Client: What chemical problem does this site pose?

Consultant: A binder has to cover a largely helical surface where greasy side chains lie among acids and lysines, and covering a charge costs it its water. The target is a predicted nucleic acid-binding protein with a PIN domain, from Cyclobacteriaceae. All structures and binding effects here are computed, not measured.

Client: The target sequence is: MNRILFDANVLLDFFLERNSQPEKIEKLFDLVDDKKIEGFVTLSILQICSYYLTRAKGLVVTKGILEMVILKFQLLQGSRKTVLNALKSDQQDIEDAIHYFIALENEMDAIVTLDKEFLRLSSPYLPIYSPINLLAKLS

The starting 66-residue minibinder is: MMTMREFLNLLRGIDNTPDDALAIALLGQLARADGISERLYRAVVPDLLRQRARARRRRDRDRGRN

Predicted complex (target, then binder):
């Protein structure tokens, strides 16, 4: 368990300090800093973060946050095949389906998210965890 | 290299230091490190001060002060 795709809401909860159990999220980011896990994001996750962070923190702070994220996290890319596979799936949330198939195609070990609907996509081939459950698996 | 936790603590300082002038200076240091122009940095200072004022009101409400 090493290569983890981070959903935007996990990054947002860390930087906006909006989670009721901040120590669990902070521990995940410590693991990325210590290189005990490899953190991954997509360009669209950065775009989602940019939108909400700019409204909450303003441009200067947001640019600093995104620079820190790209220095510590690796970028995943999808392909034409990724999008076609997501569209052929039965998932009603196209964005979640696209991220799921990006993670599969890039050999992610897991996805971490706070979104209950995204958590339900979890499978034996690609588990999807809350921050608390991921920490339990890594221990 | 600064850790993600250390960076978060810097952001907390910008929001929560009691000295507005220090918060503006810290934002300026971040802007210079990020290569942001002086013009763009100055344009966001009012937003910083507004965010800091909201944060002070939340802390005062949480302690039962107005």
């Amino acid at each position: 368990m090493n290569r983890i795709l981070f959903d935007a809401n996990v990054l947002l909860d860390f930087f906006l300090e909006r989670n009721s159990q901040p120590e669990k999220i902070e521990k995940l980011f410590d693991l990325v800093d210590d290189k005990k896990i490899e953190g991954f994001v997509t360009l669209s996750i950065l775009q989602i973060c940019s939108y909400y962070l700019t409204r909450a923190k303003g441009l200067v702070v947001t640019k600093g946050i995104l620079e820190m994220v790209i220095l510590k996290f690796q970028l995943l890319q999808g392909s034409r095949k990724t999008v076609l596979n997501a569209l052929k799936s039965d998932q009603q949330d196209i964005e979640d389906a696209i991220h799921y198939f990006i993670a599969l195609e890039n050999e992610m070990d897991a996805i971490v998210t706070l979104d209950k609907e995204f958590l339900r996509l979890s499978s034996p081939y690609l588990p999807i965890y809350s921050p608390i459950n991921l920490l339990a698996k890594l221990s | 290299m600064m850790t993600m936790r250390e960076f978060l603590n810097l952001l907390r300082g910008i929001d929560n230091t009691p000295d507005d002038a220090l918060a503006i200076a810290l934002l300026g240091q971040l802007a210079r490190a990020d290569g942001i122009s002086e013009r763009l940095y100055r344009a966001v200072v009012p937003d910083l001060l507004r965010q800091r004022a909201r944060a002070r009101r939340r802390r005062d409400r949480d302690r039962g002060r107005n």

For the first trial, how would you classify Met4Arg, in the binder's first helix?

Consultant: As affinity-reducing, by prediction. Met4 sits among target Phe14, Phe15, Phe29 and Met68, where a charge is probably costly to bury. The variant cannot be placed reliably, so arginine's contacts are unknown.

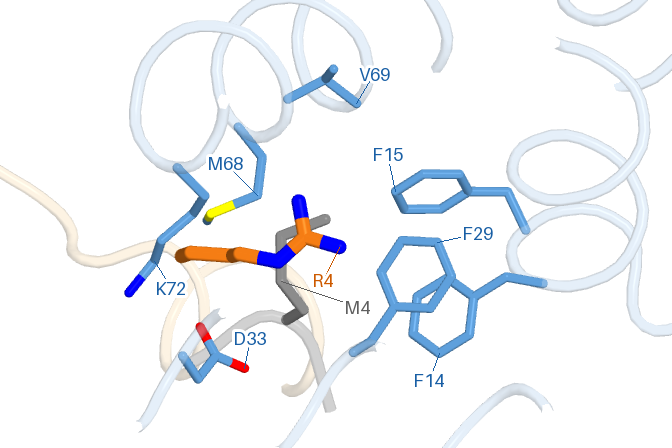
Met4Arg overlaid on the earlier pose near target Phe14, Phe29 and Met68, with the old side chain gray, the new orange and target residues blue. These views use one predicted model apiece and draw its polar contacts as dashes; some don't hold up in repeat predictions, and the text doesn't count them.

Client: How does neighboring Arg5Lys bind compared with the start?

Consultant: About as tightly, in the model. Arginine forms salt bridges with target Glu26 and Asp30, which lysine only grazes, so the contacts don't explain the tie. Arg5 stays.

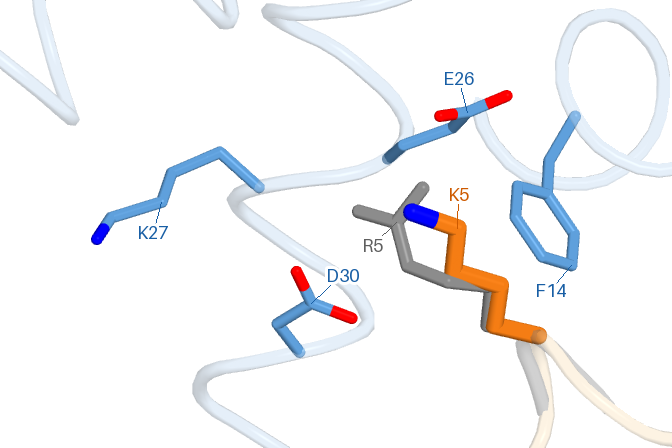
Arg5Lys beside target Glu26 and Asp30.

Client: What would you expect from Leu30Ile/Asp34Phe, in the second helix?

Consultant: Much stronger predicted binding. Asp34 hydrogen-bonds to the backbone of target Gly64 but lies near the like charge of Glu67. Phenylalanine rests against both and Met68, while Ile30 largely withdraws from target Val60 and Val61. Trading repulsion for packing plausibly helps, though this trial cannot separate the mutations. Both carry forward in the best design so far.

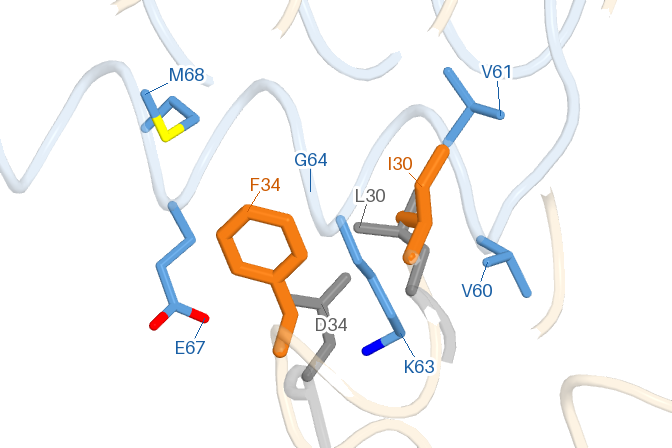
Leu30Ile/Asp34Phe with target Val60, Val61, Gly64, Glu67 and Met68.

Client: Does Phe34His sacrifice binding strength?

Consultant: Yes, predicted strength falls. Histidine keeps target Gly64 and Glu67 and hydrogen-bonds to the latter, but loses Met68. Nonpolar coverage seems worth more here than that bond.

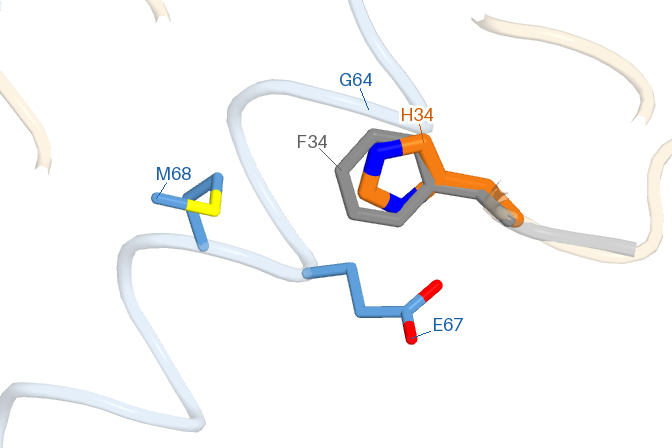
Phe34His against target Gly64, Glu67 and Met68.

Client: Briefly, how does Met4Glu/Val44Phe change binding?

Consultant: It severely erodes modelled binding, leaving no dependable pose. Met4 occupies the target's aromatic pocket, and third-helix Val44 touches target Val60. A buried acid or a crowding ring could each be responsible.

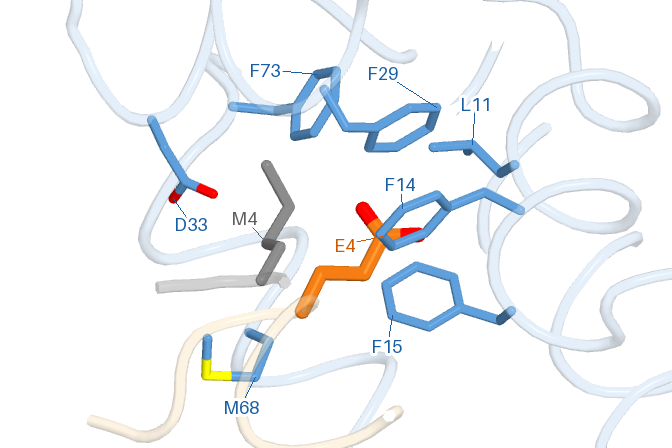
Met4Glu overlaid on the earlier pose near target Phe14, Phe29 and Phe73.

Client: How would you classify Asp15Asn, in the first helix?

Consultant: Predicted to reduce affinity. Aspartate forms a salt bridge with target Lys57, which the similarly sized but neutral amide hardly touches. The charge appears to matter.

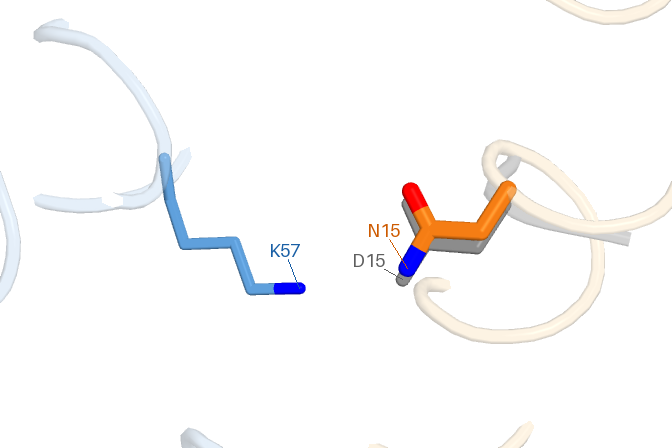
Asp15Asn beside target Lys57.

Client: How does Met1Leu/Leu40Lys compare with the best design so far?

Consultant: It is expected to bind far more weakly. Third-helix Leu40 lies against target Leu59 and Lys63; lysine gives up that packing and brings a like charge near Lys63. Position 1 loses only glancing contacts, so Lys40 is the likelier cause.

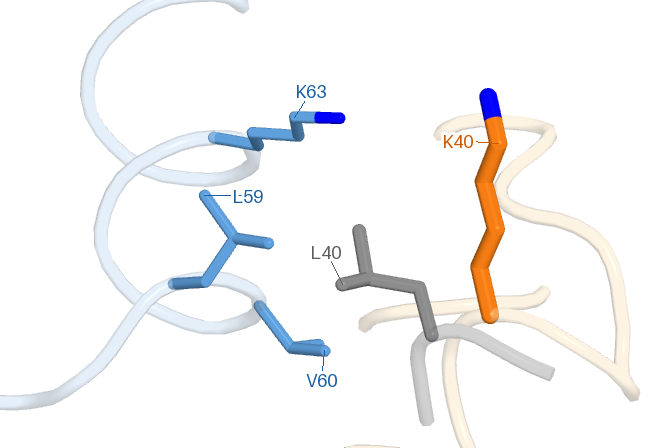
Leu40Lys near target Leu59, Val60 and Lys63.

Client: What should Leu11Ile, in the first helix, do to binding?

Consultant: Strengthen it, the predictions say. Isoleucine keeps target Val61 and Ile65 and adds Lys57. Branching nearer the backbone may fit this surface better. Ile11 carries forward.

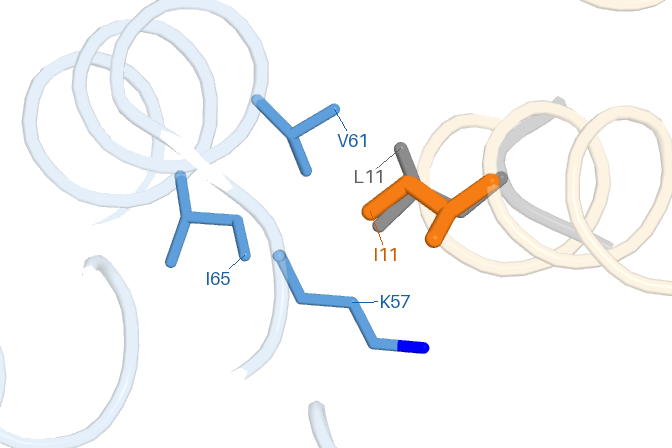
Leu11Ile with target Lys57, Val61 and Ile65.

Client: Does Phe7Trp/Ile11Thr, in that same helix, sacrifice strength?

Consultant: Yes, a great deal, as modelled. Trp7 adds target Phe15 to phenylalanine's contacts with Gly64, Ile65 and Met68. The smaller, polar Thr11 keeps only target Val61, and binder Arg12 loses its salt bridge to target Glu26. Either mutation could be at fault.

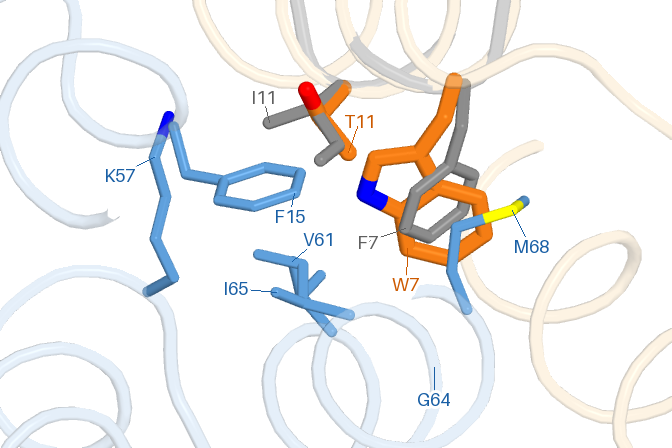
Phe7Trp/Ile11Thr among target Phe15, Val61, Ile65 and Met68.

Client: What does Arg5Trp do?

Consultant: It erodes predicted binding. Tryptophan still touches target Glu26 but cannot form salt bridges with it or Asp30, and binder Arg12 loses its Glu26 bridge too. Since lysine is tolerated, this acidic patch probably prefers a positive neighbor.

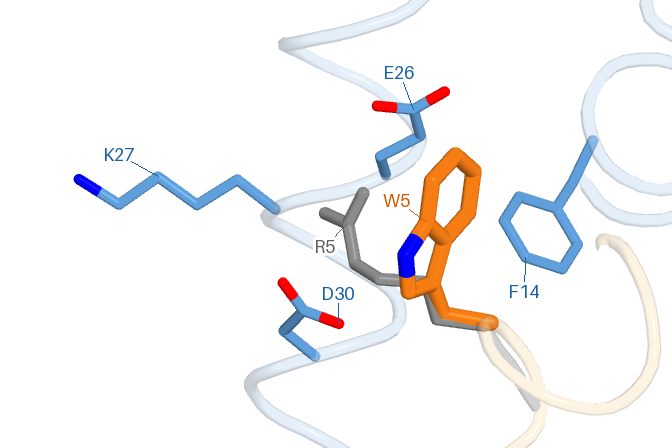
Arg5Trp beside target Glu26 and Asp30.

Client: How would you classify Met1Leu alone?

Consultant: Neutral for computed affinity. The binder's terminal residue trades target Lys72 for Leu71, and Met1 stays. This further implicates Leu40Lys in the earlier pair.

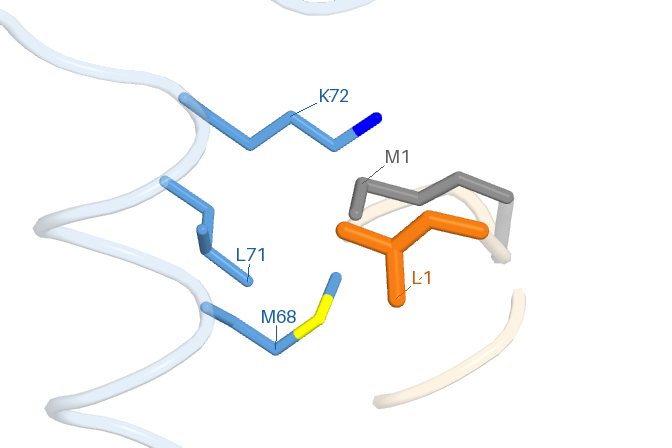
Met1Leu near target Leu71 and Lys72.

Client: How does Phe7Leu compare with the best design so far?

Consultant: It binds more tightly in the model, and carries forward. Leucine keeps target Ile65 and Met68 but leaves Gly64, and binder Met2 loses a backbone hydrogen bond to target Lys72. A smaller hydrophobe may settle more easily, but the contacts alone don't explain the gain.

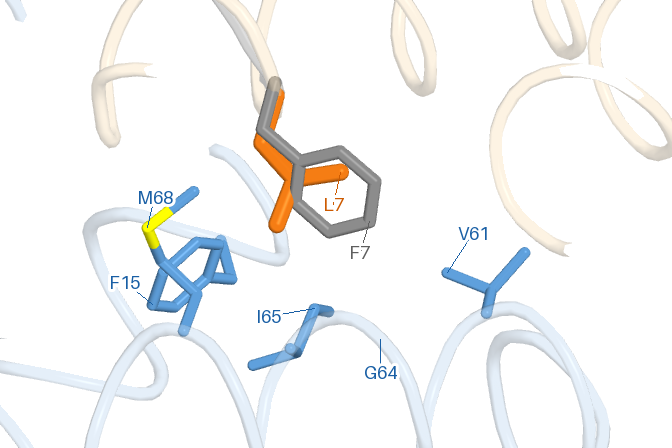
Phe7Leu with target Gly64, Ile65 and Met68.

Client: What would you expect from Tyr41Phe/Gln51Arg, in the third helix?

Consultant: Essentially no change in predicted strength. Either ring only brushes target Val60. Gln51 has no lasting partner, and arginine merely skims target Thr54 through Gly58. Both positions seem peripheral, and neither mutation is kept.

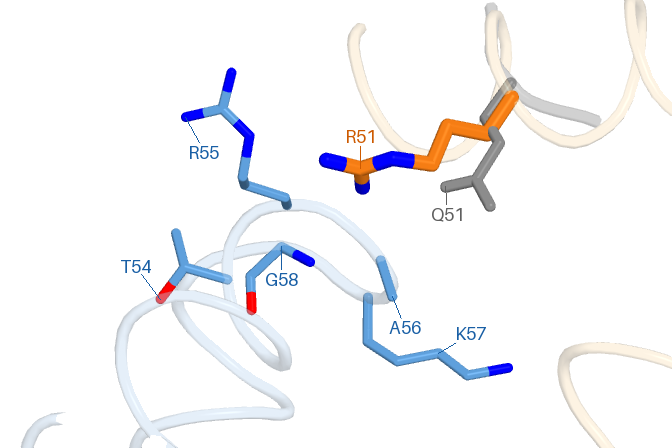
Gln51Arg near target Thr54 through Gly58.

Client: Does Met4Val sacrifice binding strength?

Consultant: Yes, by prediction. Valine gains target Phe15 but loses Val32 and Phe73, suggesting it is too short to fill the pocket. Nearby contacts shift too, with binder Leu8 leaving target Phe15 and binder Asp15 nearing the like charge of target Glu17.

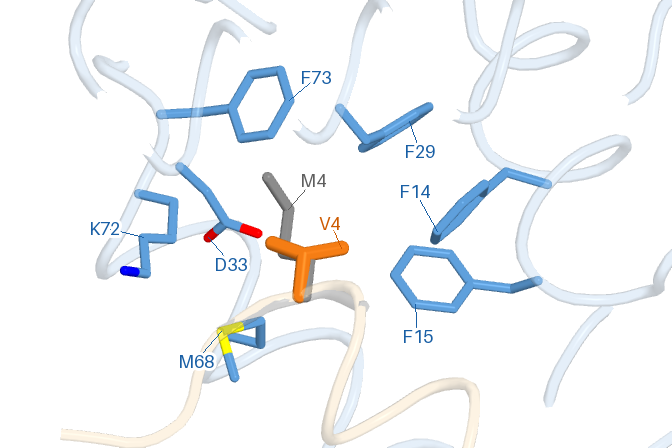
Met4Val among target Phe14, Phe15, Phe29 and Phe73.

Client: Briefly, how does Met4Phe/Phe34Gly change binding?

Consultant: It erodes computed binding. Phe4 trades target Val32 for Phe15 and Val69, keeping the pocket occupied. Gly34, lacking a side chain, surrenders most of the packing against target Gly64, Glu67 and Met68, which may be the cost.

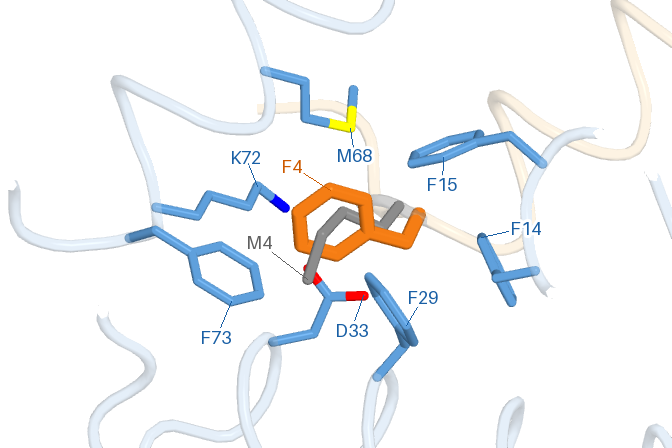
Met4Phe in the paired variant, among target Phe14, Phe15, Phe29 and Phe73.

Client: How would you classify Met4Phe alone?

Consultant: Neutral, in the predictions. The ring makes the same contacts as in the pair and, like methionine, reaches target Phe73. The pocket apparently accepts either, which points to Phe34Gly for the previous loss. Met4 stays.

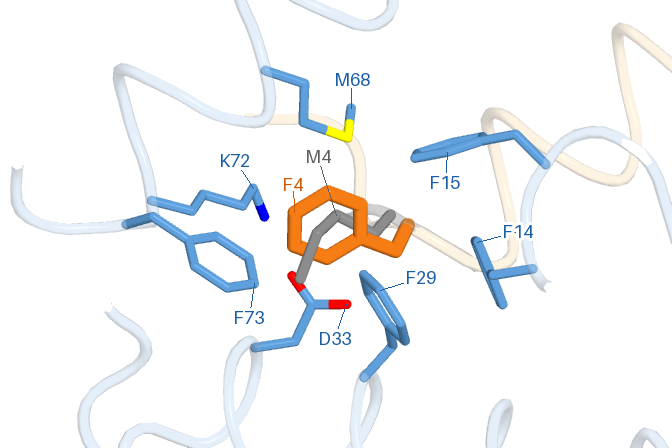
Met4Phe alone, among target Phe14, Phe15, Phe29 and Phe73.

Client: How does Ile36Tyr, in the loop after the second helix, compare with the best design so far?

Consultant: It is predicted to bind more weakly. Isoleucine touches target Val60 and Lys63. Tyrosine hydrogen-bonds to target Glu67 and the Lys63 backbone but abandons Val60. Those bonds compete with water and may not repay the lost packing.

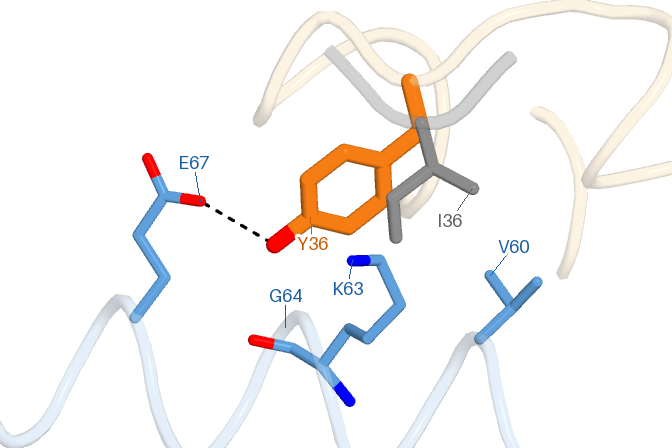
Ile36Tyr with target Val60, Lys63 and Glu67.

Client: What should Ile11Phe do to binding?

Consultant: Weaken it greatly, according to the model. The ring keeps target Val61 and Ile65 but loses Lys57. Leucine also lacks that contact, so a drop this large may reflect poor fit of the bulkier ring.

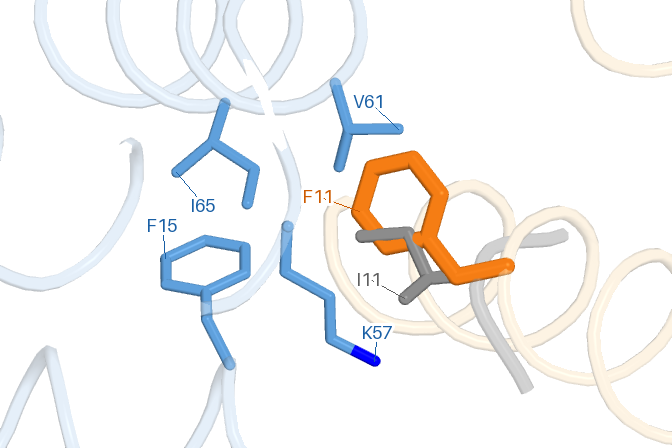
Ile11Phe with target Lys57, Val61 and Ile65.

Client: Does Met4Glu alone sacrifice strength?

Consultant: Yes, predicted strength falls sharply. Methionine's seat among the target's phenylalanines gives way to no reliable arrangement. As with arginine, burying a charge is the likely penalty. This could account for the Met4Glu/Val44Phe result, leaving Val44Phe's effect unknown.

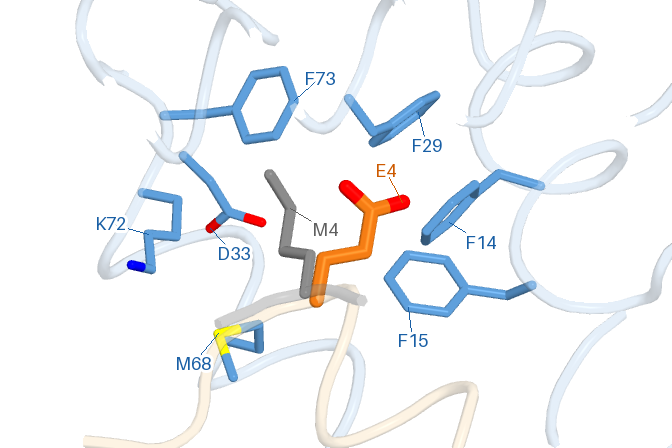
Met4Glu alone, overlaid on the earlier pose near target Phe14, Phe29 and Phe73.

Client: Which design ranks best overall?

Consultant: The one carrying Phe7Leu/Leu11Ile/Leu30Ile/Asp34Phe. It is predicted to bind far better than the start, with a confidently modelled interface. Its sequence is: MMTMRELLNLIRGIDNTPDDALAIALLGQIARAFGISERLYRAVVPDLLRQRARARRRRDRDRGRN

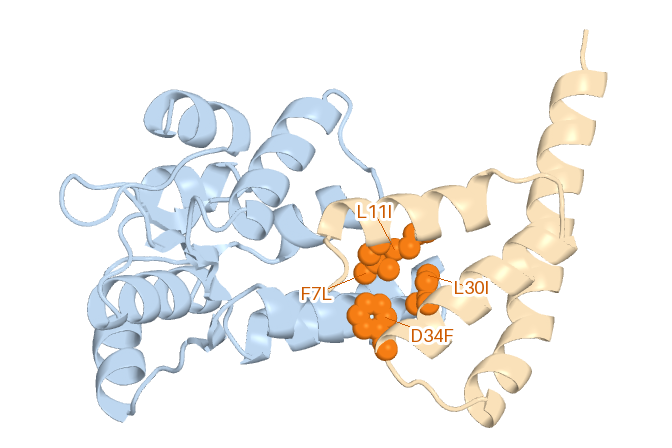
The final complex, with the target pale blue, the binder pale orange and side chains that differ from the start as orange spheres.

Client: What does this target want from a binder?

Consultant: The predictions favor well-fitted hydrophobes flanked by complementary charges. Binder position 4 needs a large nonpolar side chain, methionine or phenylalanine, for the target's aromatic pocket. Against target Ile65, aliphatic residues do best, with leucine at binder position 7 and isoleucine at 11. Binder Phe34, Ile36 and Leu40 cover the target stretch from Leu59 to Met68. At the edges, the predictions favor a positive residue at binder position 5, facing target Glu26 and Asp30, and an acid at 15, facing target Lys57.

They disfavor a charged or short side chain at binder position 4, a bulky ring at 11, like charges facing the target at 34 or 40, and hydrogen bonds gained at the expense of nonpolar packing at 34 or 36.